The target is ribosomal protein S18 acetylase RimI from Lachnospiraceae: MKYREMTVDDLQYVVEKNIEYYNTVEECCWTYEKAYKRIHQVLTMEDSMCMIQTDQDDNITGYLMGYFKEYDDIRGYFLEEIVIFVGHQGKGYGTDFLKHLEKVVNENNASIIELNSVNDDRHINFYSNLGFYPVSNFVMMGKFME

The starting binder is an antibody Fv, numbered sequentially along each chain: VH: QVQLKQSDAELVKPGASVKISCKASGYTFTKYYIHWVKQKPEQGLDWIGYINPKYDEAKYNEKFKDKVTLTADKSSSTASMHLNSLTSEDSAVYFCKRDDGLHFYWGQGTTLTVSS VL: DILMTQSHKFMSTSVGDRVSITCKASQDVDYTLAWYQQKPGRSPKVLIYSARYRATGVPDRFTGSGSGTDFTLTISNVQSEDLTDYFCQQLLSYPHTFGVGTKLELK

Here is the predicted structure of the unmutated complex.
């Protein structure tokens, strides 16, 4: 697999393929402009790091987006999203992508990768096999606004 | 408001060099590539290449790599295209543009005339 | 390089007609295509992005369709101001190639 920086030139394609994944595989209702805003916001934020995965024929197979975070004693990387596009799944491409991300994060002097996982056994086992663990000192809190 | 303002029309002699500029405003200059496009009358549009202003790094269409040098100046938010060894085949309108997958911004164009 | 082919350099039409301008890519570009209008002496103006979405301020008589390799810009109820040049651009891979353009002329 080959890897490169994602740029705003990739947005049209990545947004369309991201919608295809979520609206068909995850049964979501993303529109182009909403998906664009979500991805563009991360891509253009300070200390963002976003990547495109391609196969040997330069077909785009997936993307990831996230950003570097400062803590008082370490630097981290928050993985906001990783998607292997429809038609490219089930080939180990997600694992390959995360392994490459580890290399790039290390090269950028960061010592932790953080993400939010879907809370089911399949997702937790996938990340656990890659060395991730549930962080016990934080929980996600939410409140719906009226 | 996003704007790309290009330098004025140029009349130059064969064999000379010229620099065409594109001053960006209304957005963070380093966040987006600036693309360059050549338009000859009756011949359509050719993509020349882009400049990444964050790193001052360019990518060229192979067809133009020996003719064109693309640069960016962060301090002035200006992208520039240098054309060398001009011939009559370089006479065209040159555009800069900035795309983001939702919005498509074009400069007004710079007419280059190469005449003896 | 991905070749973008517009089969008709010129098309004749009348005000009020419906016209379709085609663009073919030499390889699959998914939806990663834009349509532009260009009036003489002016810079191109985007009409359609991602093959099918109208850009802000573009009249609803302009519609885009297609994906992969075959794309169509349709102008319903042609107006006199629509009698100008139209071209496509693929935005999937570098070089971001353009079609040669189609000029709409009064019949």
């Amino acid at each position: 697999m080959k890897y490169r920086e994602m740029t705003v030139d990739d947005l049209q394609y990545v947004v369309e393929k991201n919608i295809e994944y979520y609206n068909t595989v995850e049964e979501c209702c993303w529109t182009y402009e909403k998906a664009y805003k979500r991805i563009h916001q991360v891509l253009t934020m300070e200390d963002s790091m976003c990547m495109i995965q391609t196969d040997q024929d330069d077909n785009i197979t997936g993307y990831l987006m996230g950003y570097f975070k400062e803590y008082d004693d370490i630097r981290g990387y928050f993985l906001e999203e990783i998607v292997i596009f429809v038609g490219h799944q089930g080939k180990g491409y997600g694992t390959d992508f995360l392994k490459h991300l580890e290399k790039v994060v290390n090269e950028n002097n960061a010592s932790i990768i953080e993400l939010n996982s879907v809370n089911d056994d399949r997702h937790i086992n996938f990340y656990s096999n890659l060395g991730f663990y549930p962080v016990s000192n934080f929980v996600m809190m939410g409140k719906f606004m009226e | 408001q996003v704007q790309l303002k290009q330098s004025d029309a140029e009349l130059v002699k064969p064999g000379a060099s010229v620099k065409i500029s594109c001053k960006a405003s209304g957005y963070t200059f380093t966040k987006y590539y600036i693309h360059w496009v050549k338009q000859k009358p009756e011949q359509g549009l050719d993509w020349i290449g882009y400049i990444n202003p964050k790193y001052d790094e360019a990518k060229y269409n192979e067809k133009f790599k020996d003719k064109v040098t693309l640069t960016a100046d962060k301090s002035s938010s200006t992208a520039s295209m240098h054309l060398n060894s001009l011939t009559s085949e370089d006479s065209a309108v040159y555009f800069c543009k900035r795309d983001d997958g939702l919005h498509f911004y074009w400069g007004q164009g710079t007419t280059l005339t190469v005449s003896s | 390089d991905i070749l973008m082919t517009q089969s008709h350099k010129f098309m004749s039409t009348s005000v009020g007609d419906r016209v379709s301008i085609t663009c073919k890519a030499s390889q699959d570009v998914d939806y990663t295509l834009a349509w532009y209008q260009q009036k003489p002496g002016r810079s191109p103006k985007v009409l359609i992005y991602s093959a099918r979405y109208r850009a802000t301020g573009v009249p609803d008589r302009f519609t885009g369709s297609g994906s992969g390799t075959d794309f169509t810009l349709t102008i319903s109820n042609v107006q006199s101001e629509d009698l100008t040049d139209y071209f496509c651009q693929q935005l999937l891979s570098y070089p971001h190639t353009f079609g040669v353009g189609t000029k709409l002329e009064l019949k």

All structures and binding outcomes here are computed predictions, and none has been measured.

If we swap in heavy-chain K54S + light-chain T32V, does the binder hold onto the target any differently?

Result: Yes, it is predicted to hold far less well than the starting design. Light-chain Thr32 rests against target Gln12, while heavy-chain Lys54 has no steady partner. The candidate cannot be placed reliably on the target, so contacts do not explain the loss.

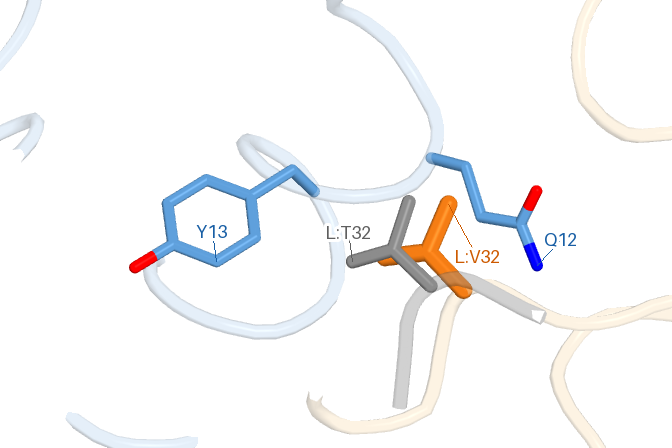
Light-chain T32V beside target Gln12 and Tyr13, with the old side chain gray, the new one orange and the target's residues blue. These views use one predicted model apiece and draw its polar contacts as dashes; the text goes by what most predictions agree on, which may be fewer bonds.

Is heavy-chain E57T + L102M likely to make the binder stickier?

Result: Yes, it is predicted to be stickier, and it becomes the running best. In CDR-H3, Leu102 lies against target Tyr36, whereas Met102 also reaches target Glu33. The longer, flexible methionine may fit this helix better. Heavy-chain position 57 makes no lasting contact either way, but its contribution cannot be separated out.

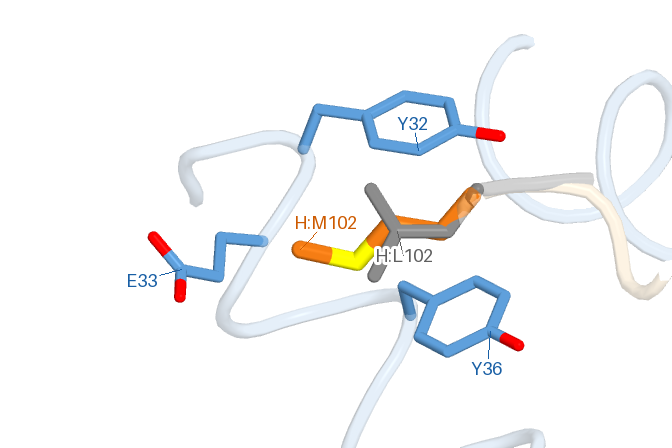
Heavy-chain L102M with target Tyr32, Glu33 and Tyr36.

Is light-chain D30W + S50W a gain or a loss for binding?

Result: Seemingly a large loss, as modelled. Light-chain Asp30 touches target Tyr13 and forms a salt bridge with Lys17, while light-chain Ser50 hydrogen-bonds to target Glu16 and touches Gln12 and Tyr32. No dependable pose emerges, but two bulky tryptophans plausibly sacrifice these polar pairings and crowd the helices.

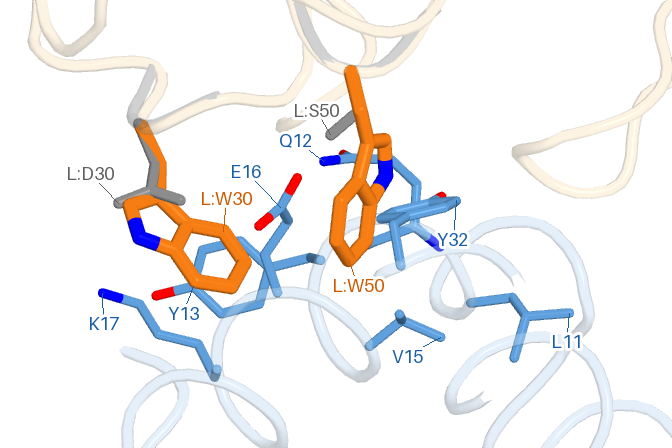
Light-chain D30W + S50W, overlaid on the earlier pose, near target Tyr13, Glu16, Lys17 and Tyr32.

Does heavy-chain Y33I + G101M do anything to binding at all?

Result: Yes, it greatly weakens predicted binding. Heavy-chain Tyr33 covers target Thr7 and Asp9, and the backbone of heavy-chain Gly101 hydrogen-bonds to target Tyr32. The candidate's placement is uncertain, though the glycine's site may have little room for a side chain.

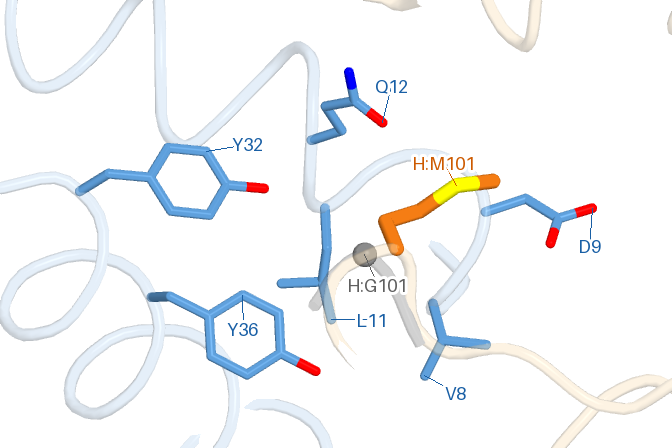
Heavy-chain G101M near target Gln12, Tyr32 and Tyr36.

Does heavy-chain Y33R + G101R outperform the running best?

Result: No, it is predicted to underperform by a wide margin. The same contacts are at stake, and again no convincing pose appears. Arginine might seem suited to nearby target Asp9, but candidates with a greasy or a charged replacement for heavy-chain Gly101 both lose. That suggests crowding, although each also alters heavy-chain Tyr33.

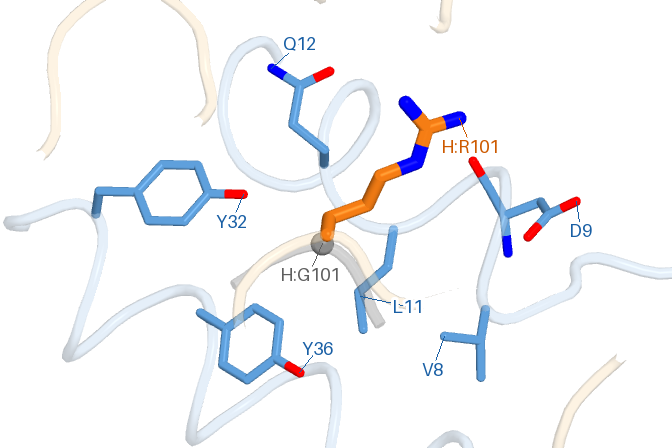
Heavy-chain G101R, overlaid on the earlier pose, near target Asp9, Gln12, Tyr32 and Tyr36.

With heavy-chain Y32H + light-chain L91V, does the binder hold on any differently?

Result: Yes, it loses much of its computed hold. Heavy-chain Tyr32 touches target Val8 and hydrogen-bonds to His40. The shorter histidine only leans on that His40, and heavy-chain Tyr33 picks up target Val8. Light-chain position 91 shifts from grazing target Asp9 to grazing Gln12. The missing hydrogen bond is a plausible cause.

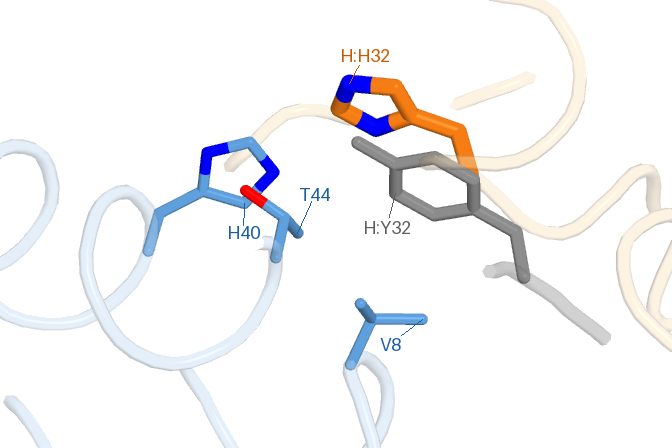
Heavy-chain Y32H with target Val8, His40 and Thr44.

Is light-chain T32L + R52N likely to make the binder stickier?

Result: No, it is expected to be far less sticky. Light-chain Thr32 contacts target Gln12, and light-chain Arg52 forms a salt bridge with target Glu16. Asparagine lacks arginine's charge and reach, and leucine may be too large for its site, but without a reliable pose these remain inferences.

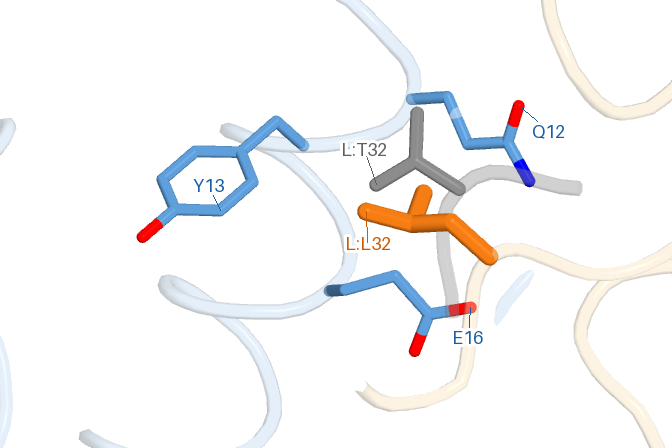
Light-chain T32L with target Gln12, Tyr13 and Glu16.

Would you call heavy-chain K31N + light-chain Y94N a gain or a loss?

Result: The prediction is a large loss. Heavy-chain Lys31 only brushes target Val8, Thr44 and Met45, whereas light-chain Tyr94 hydrogen-bonds to target Asp9. Asparagine may be too short to keep that bond, although the candidate's own contacts are unresolved.

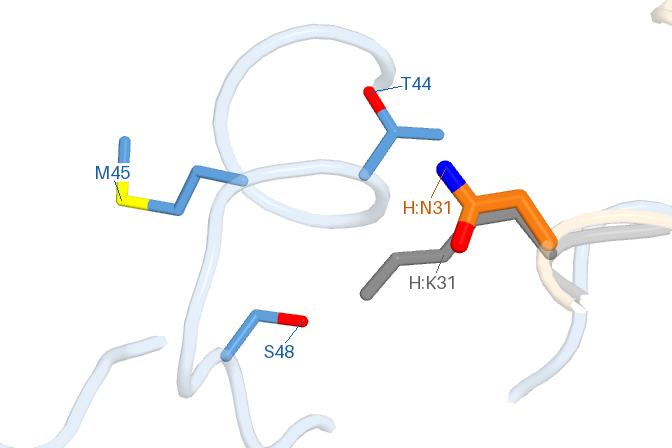
Heavy-chain K31N, overlaid on the earlier pose, with target Thr44, Met45 and Ser48.

Does heavy-chain K31N + light-chain R52Q affect binding at all?

Result: Yes, it sharply weakens modelled binding. Heavy-chain Asn31 settles against target Thr44, and heavy-chain Asp100 adds packing against target Tyr36. However, neutral light-chain Gln52 loses the salt bridge to target Glu16 and finds no other partner. Both candidates that remove this charge fare poorly, suggesting that it matters.

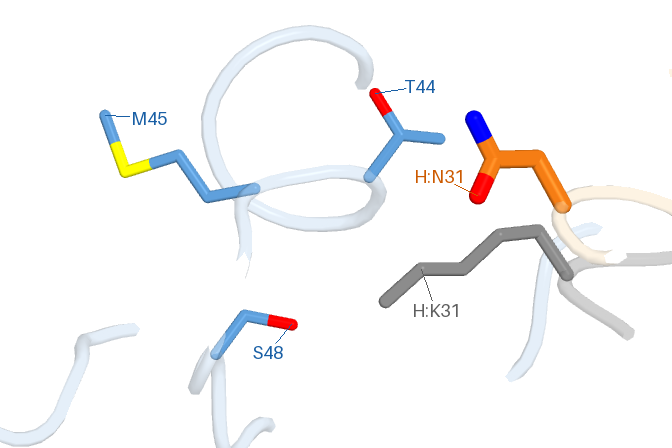
Heavy-chain K31N with target Thr44, Met45 and Ser48.

Does light-chain Y49R + Y53H outperform the running best?

Result: No, it falls far behind in predicted binding. Both tyrosines lie against target Tyr32, as do their replacements. Light-chain Arg49 adds a salt bridge to target Glu33, and heavy-chain Tyr32 gains packing against target His40, while light-chain Ser50 loses touch with target Tyr32. Perhaps a new charge pair cannot replace the fit of two large aromatic rings.

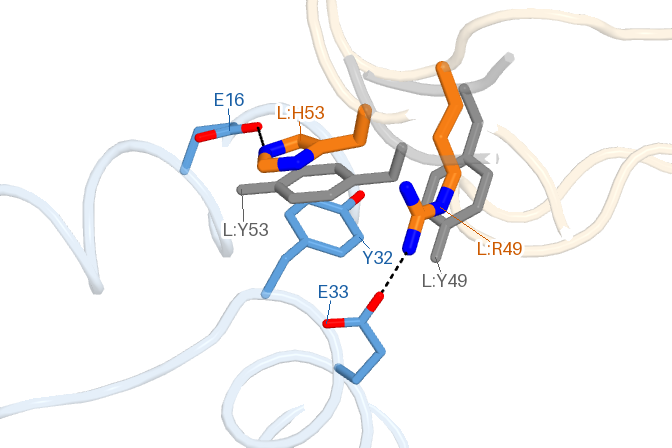
Light-chain Y49R + Y53H with target Glu16, Tyr32 and Glu33.

If we swap in heavy-chain Y33L + light-chain T32V, does the binder's hold change?

Result: Yes, it is predicted to hold on better, and both changes enter the running best. Heavy-chain Leu33 keeps target Asp9 but gives up Thr7, and heavy-chain Tyr55 now packs against target Glu5 and hydrogen-bonds to it. Light-chain Val32, a nonpolar match for threonine's shape, touches target Tyr13 as well as Gln12. T32V also appears in the losing first candidate, so its value may depend on the accompanying changes.

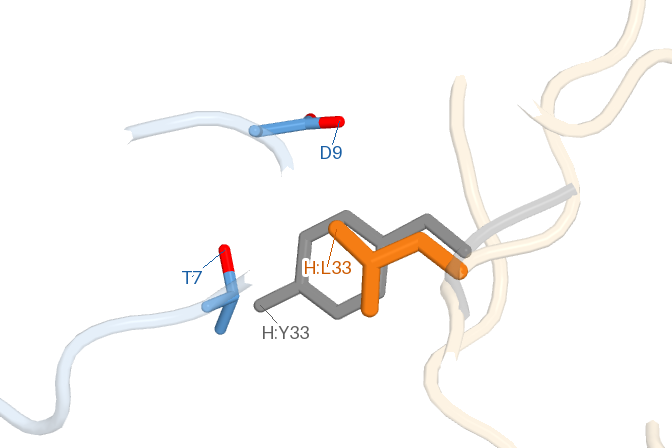
Heavy-chain Y33L with target Thr7 and Asp9.

Is heavy-chain L33Y + K54S likely to make the binder stickier?

Result: No, it is computed to be much less sticky. The restored heavy-chain Tyr33 touches target Thr7 instead of Asp9. Heavy-chain Lys54 forms a salt bridge with target Glu5 in the running best, which serine cannot do, and heavy-chain Tyr55 lets go of that glutamate too. Releasing this strand residue may explain the loss.

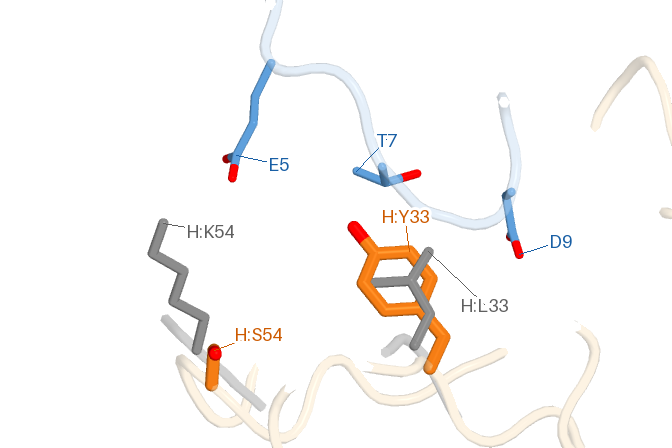
Heavy-chain L33Y + K54S with target Glu5, Thr7 and Asp9.

Is heavy-chain L33Y + light-chain R52K a gain or a loss?

Result: It looks like a large loss in predicted binding. Light-chain Lys52 preserves the salt bridge to target Glu16, and light-chain Ser50 gains hydrogen bonds to target Gln12 and Tyr32. Yet heavy-chain Tyr33 again trades target Asp9 for Thr7, heavy-chain Lys54 and Tyr55 lose their polar links to target Glu5, and heavy-chain Lys31 loses its bond to the target's Met45 backbone. Both reversions hint that the smaller leucine helps CDR-H2 approach the target.

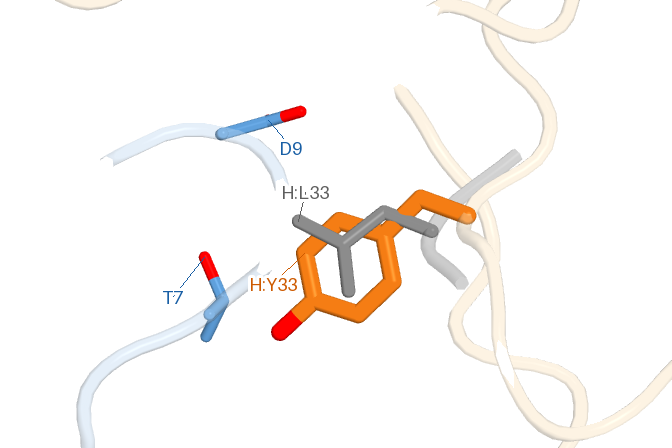
Heavy-chain L33Y with target Thr7 and Asp9.

Does heavy-chain K31Y + light-chain S50L do anything to binding?

Result: Yes, predicted binding is far weaker. Heavy-chain Tyr31 keeps target Thr44 but drops the bond to the Met45 backbone. Light-chain Leu50 gives up serine's hydrogen bond to target Glu16 and lies against Gln12, Glu16 and Tyr32. Light-chain Asp30 and Tyr53 gain hydrogen bonds to target Tyr13 and Glu16, respectively, while heavy-chain Lys54 loses target Glu5 and light-chain Val32 loses target Gln12. Either change could be responsible.

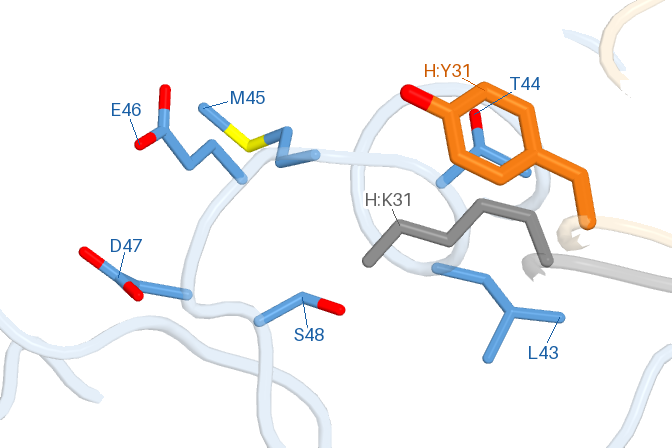
Heavy-chain K31Y near target Thr44, Met45 and Glu46.

Does heavy-chain D56G + light-chain S50V outperform the running best?

Result: Yes, it is predicted to outperform, and both changes are kept. Light-chain Val50 nestles against target Gln12, Glu16 and Tyr32. Light-chain Tyr53 takes over serine's hydrogen bond to target Glu16, while light-chain Tyr31 loses contact with that glutamate. Leucine touches the same three residues in the previous candidate, so the difference may lie in valine's compactness or in the heavy-chain changes. Heavy-chain position 56 has no steady contact before or after, leaving any effect of the glycine unexplained.

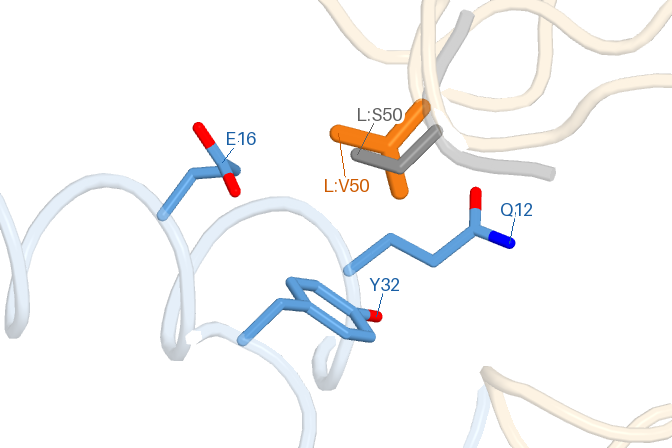
Light-chain S50V with target Gln12, Glu16 and Tyr32.

This candidate is the overall best and is predicted to bind far better than the start. It carries heavy-chain Y33L + D56G + E57T + L102M and light-chain T32V + S50V: VH: QVQLKQSDAELVKPGASVKISCKASGYTFTKYLIHWVKQKPEQGLDWIGYINPKYGTAKYNEKFKDKVTLTADKSSSTASMHLNSLTSEDSAVYFCKRDDGMHFYWGQGTTLTVSS VL: DILMTQSHKFMSTSVGDRVSITCKASQDVDYVLAWYQQKPGRSPKVLIYVARYRATGVPDRFTGSGSGTDFTLTISNVQSEDLTDYFCQQLLSYPHTFGVGTKLELK

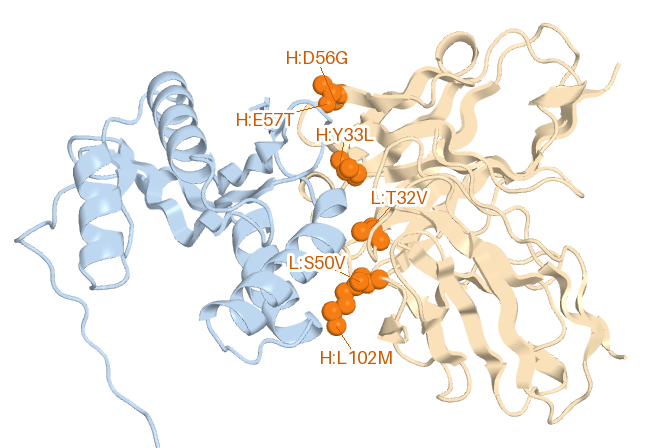
The final complex, with the target pale blue, the binder pale orange and side chains that differ from the start as orange spheres.

The predictions favor modestly sized nonpolar side chains against the target's helices, although no change is tested alone. Valines at light-chain positions 32 and 50 cover the area around target Gln12, heavy-chain Met102 spans target Tyr32, Glu33 and Tyr36, and heavy-chain Leu33 meets target Asp9. Target Tyr32 also seems to prefer the aromatic rings of light-chain Tyr49 and Tyr53.

Around this packing, the predictions favor matched polar partners. Light-chain Arg52 and Tyr53 engage target Glu16, light-chain Asp30 pairs with target Lys17, and heavy-chain His35 and light-chain Tyr94 bond to target Asp9. Heavy-chain Tyr55, Asp100, Tyr32 and Lys31 hydrogen-bond, respectively, to target Glu5, Tyr36, His40 and the backbone at Thr44 and Met45.

The predictions argue against long side chains in place of heavy-chain Gly101, paired tryptophans at light-chain positions 30 and 50, a neutral residue at light-chain position 52, and shortening the hydrogen-bonding tyrosines.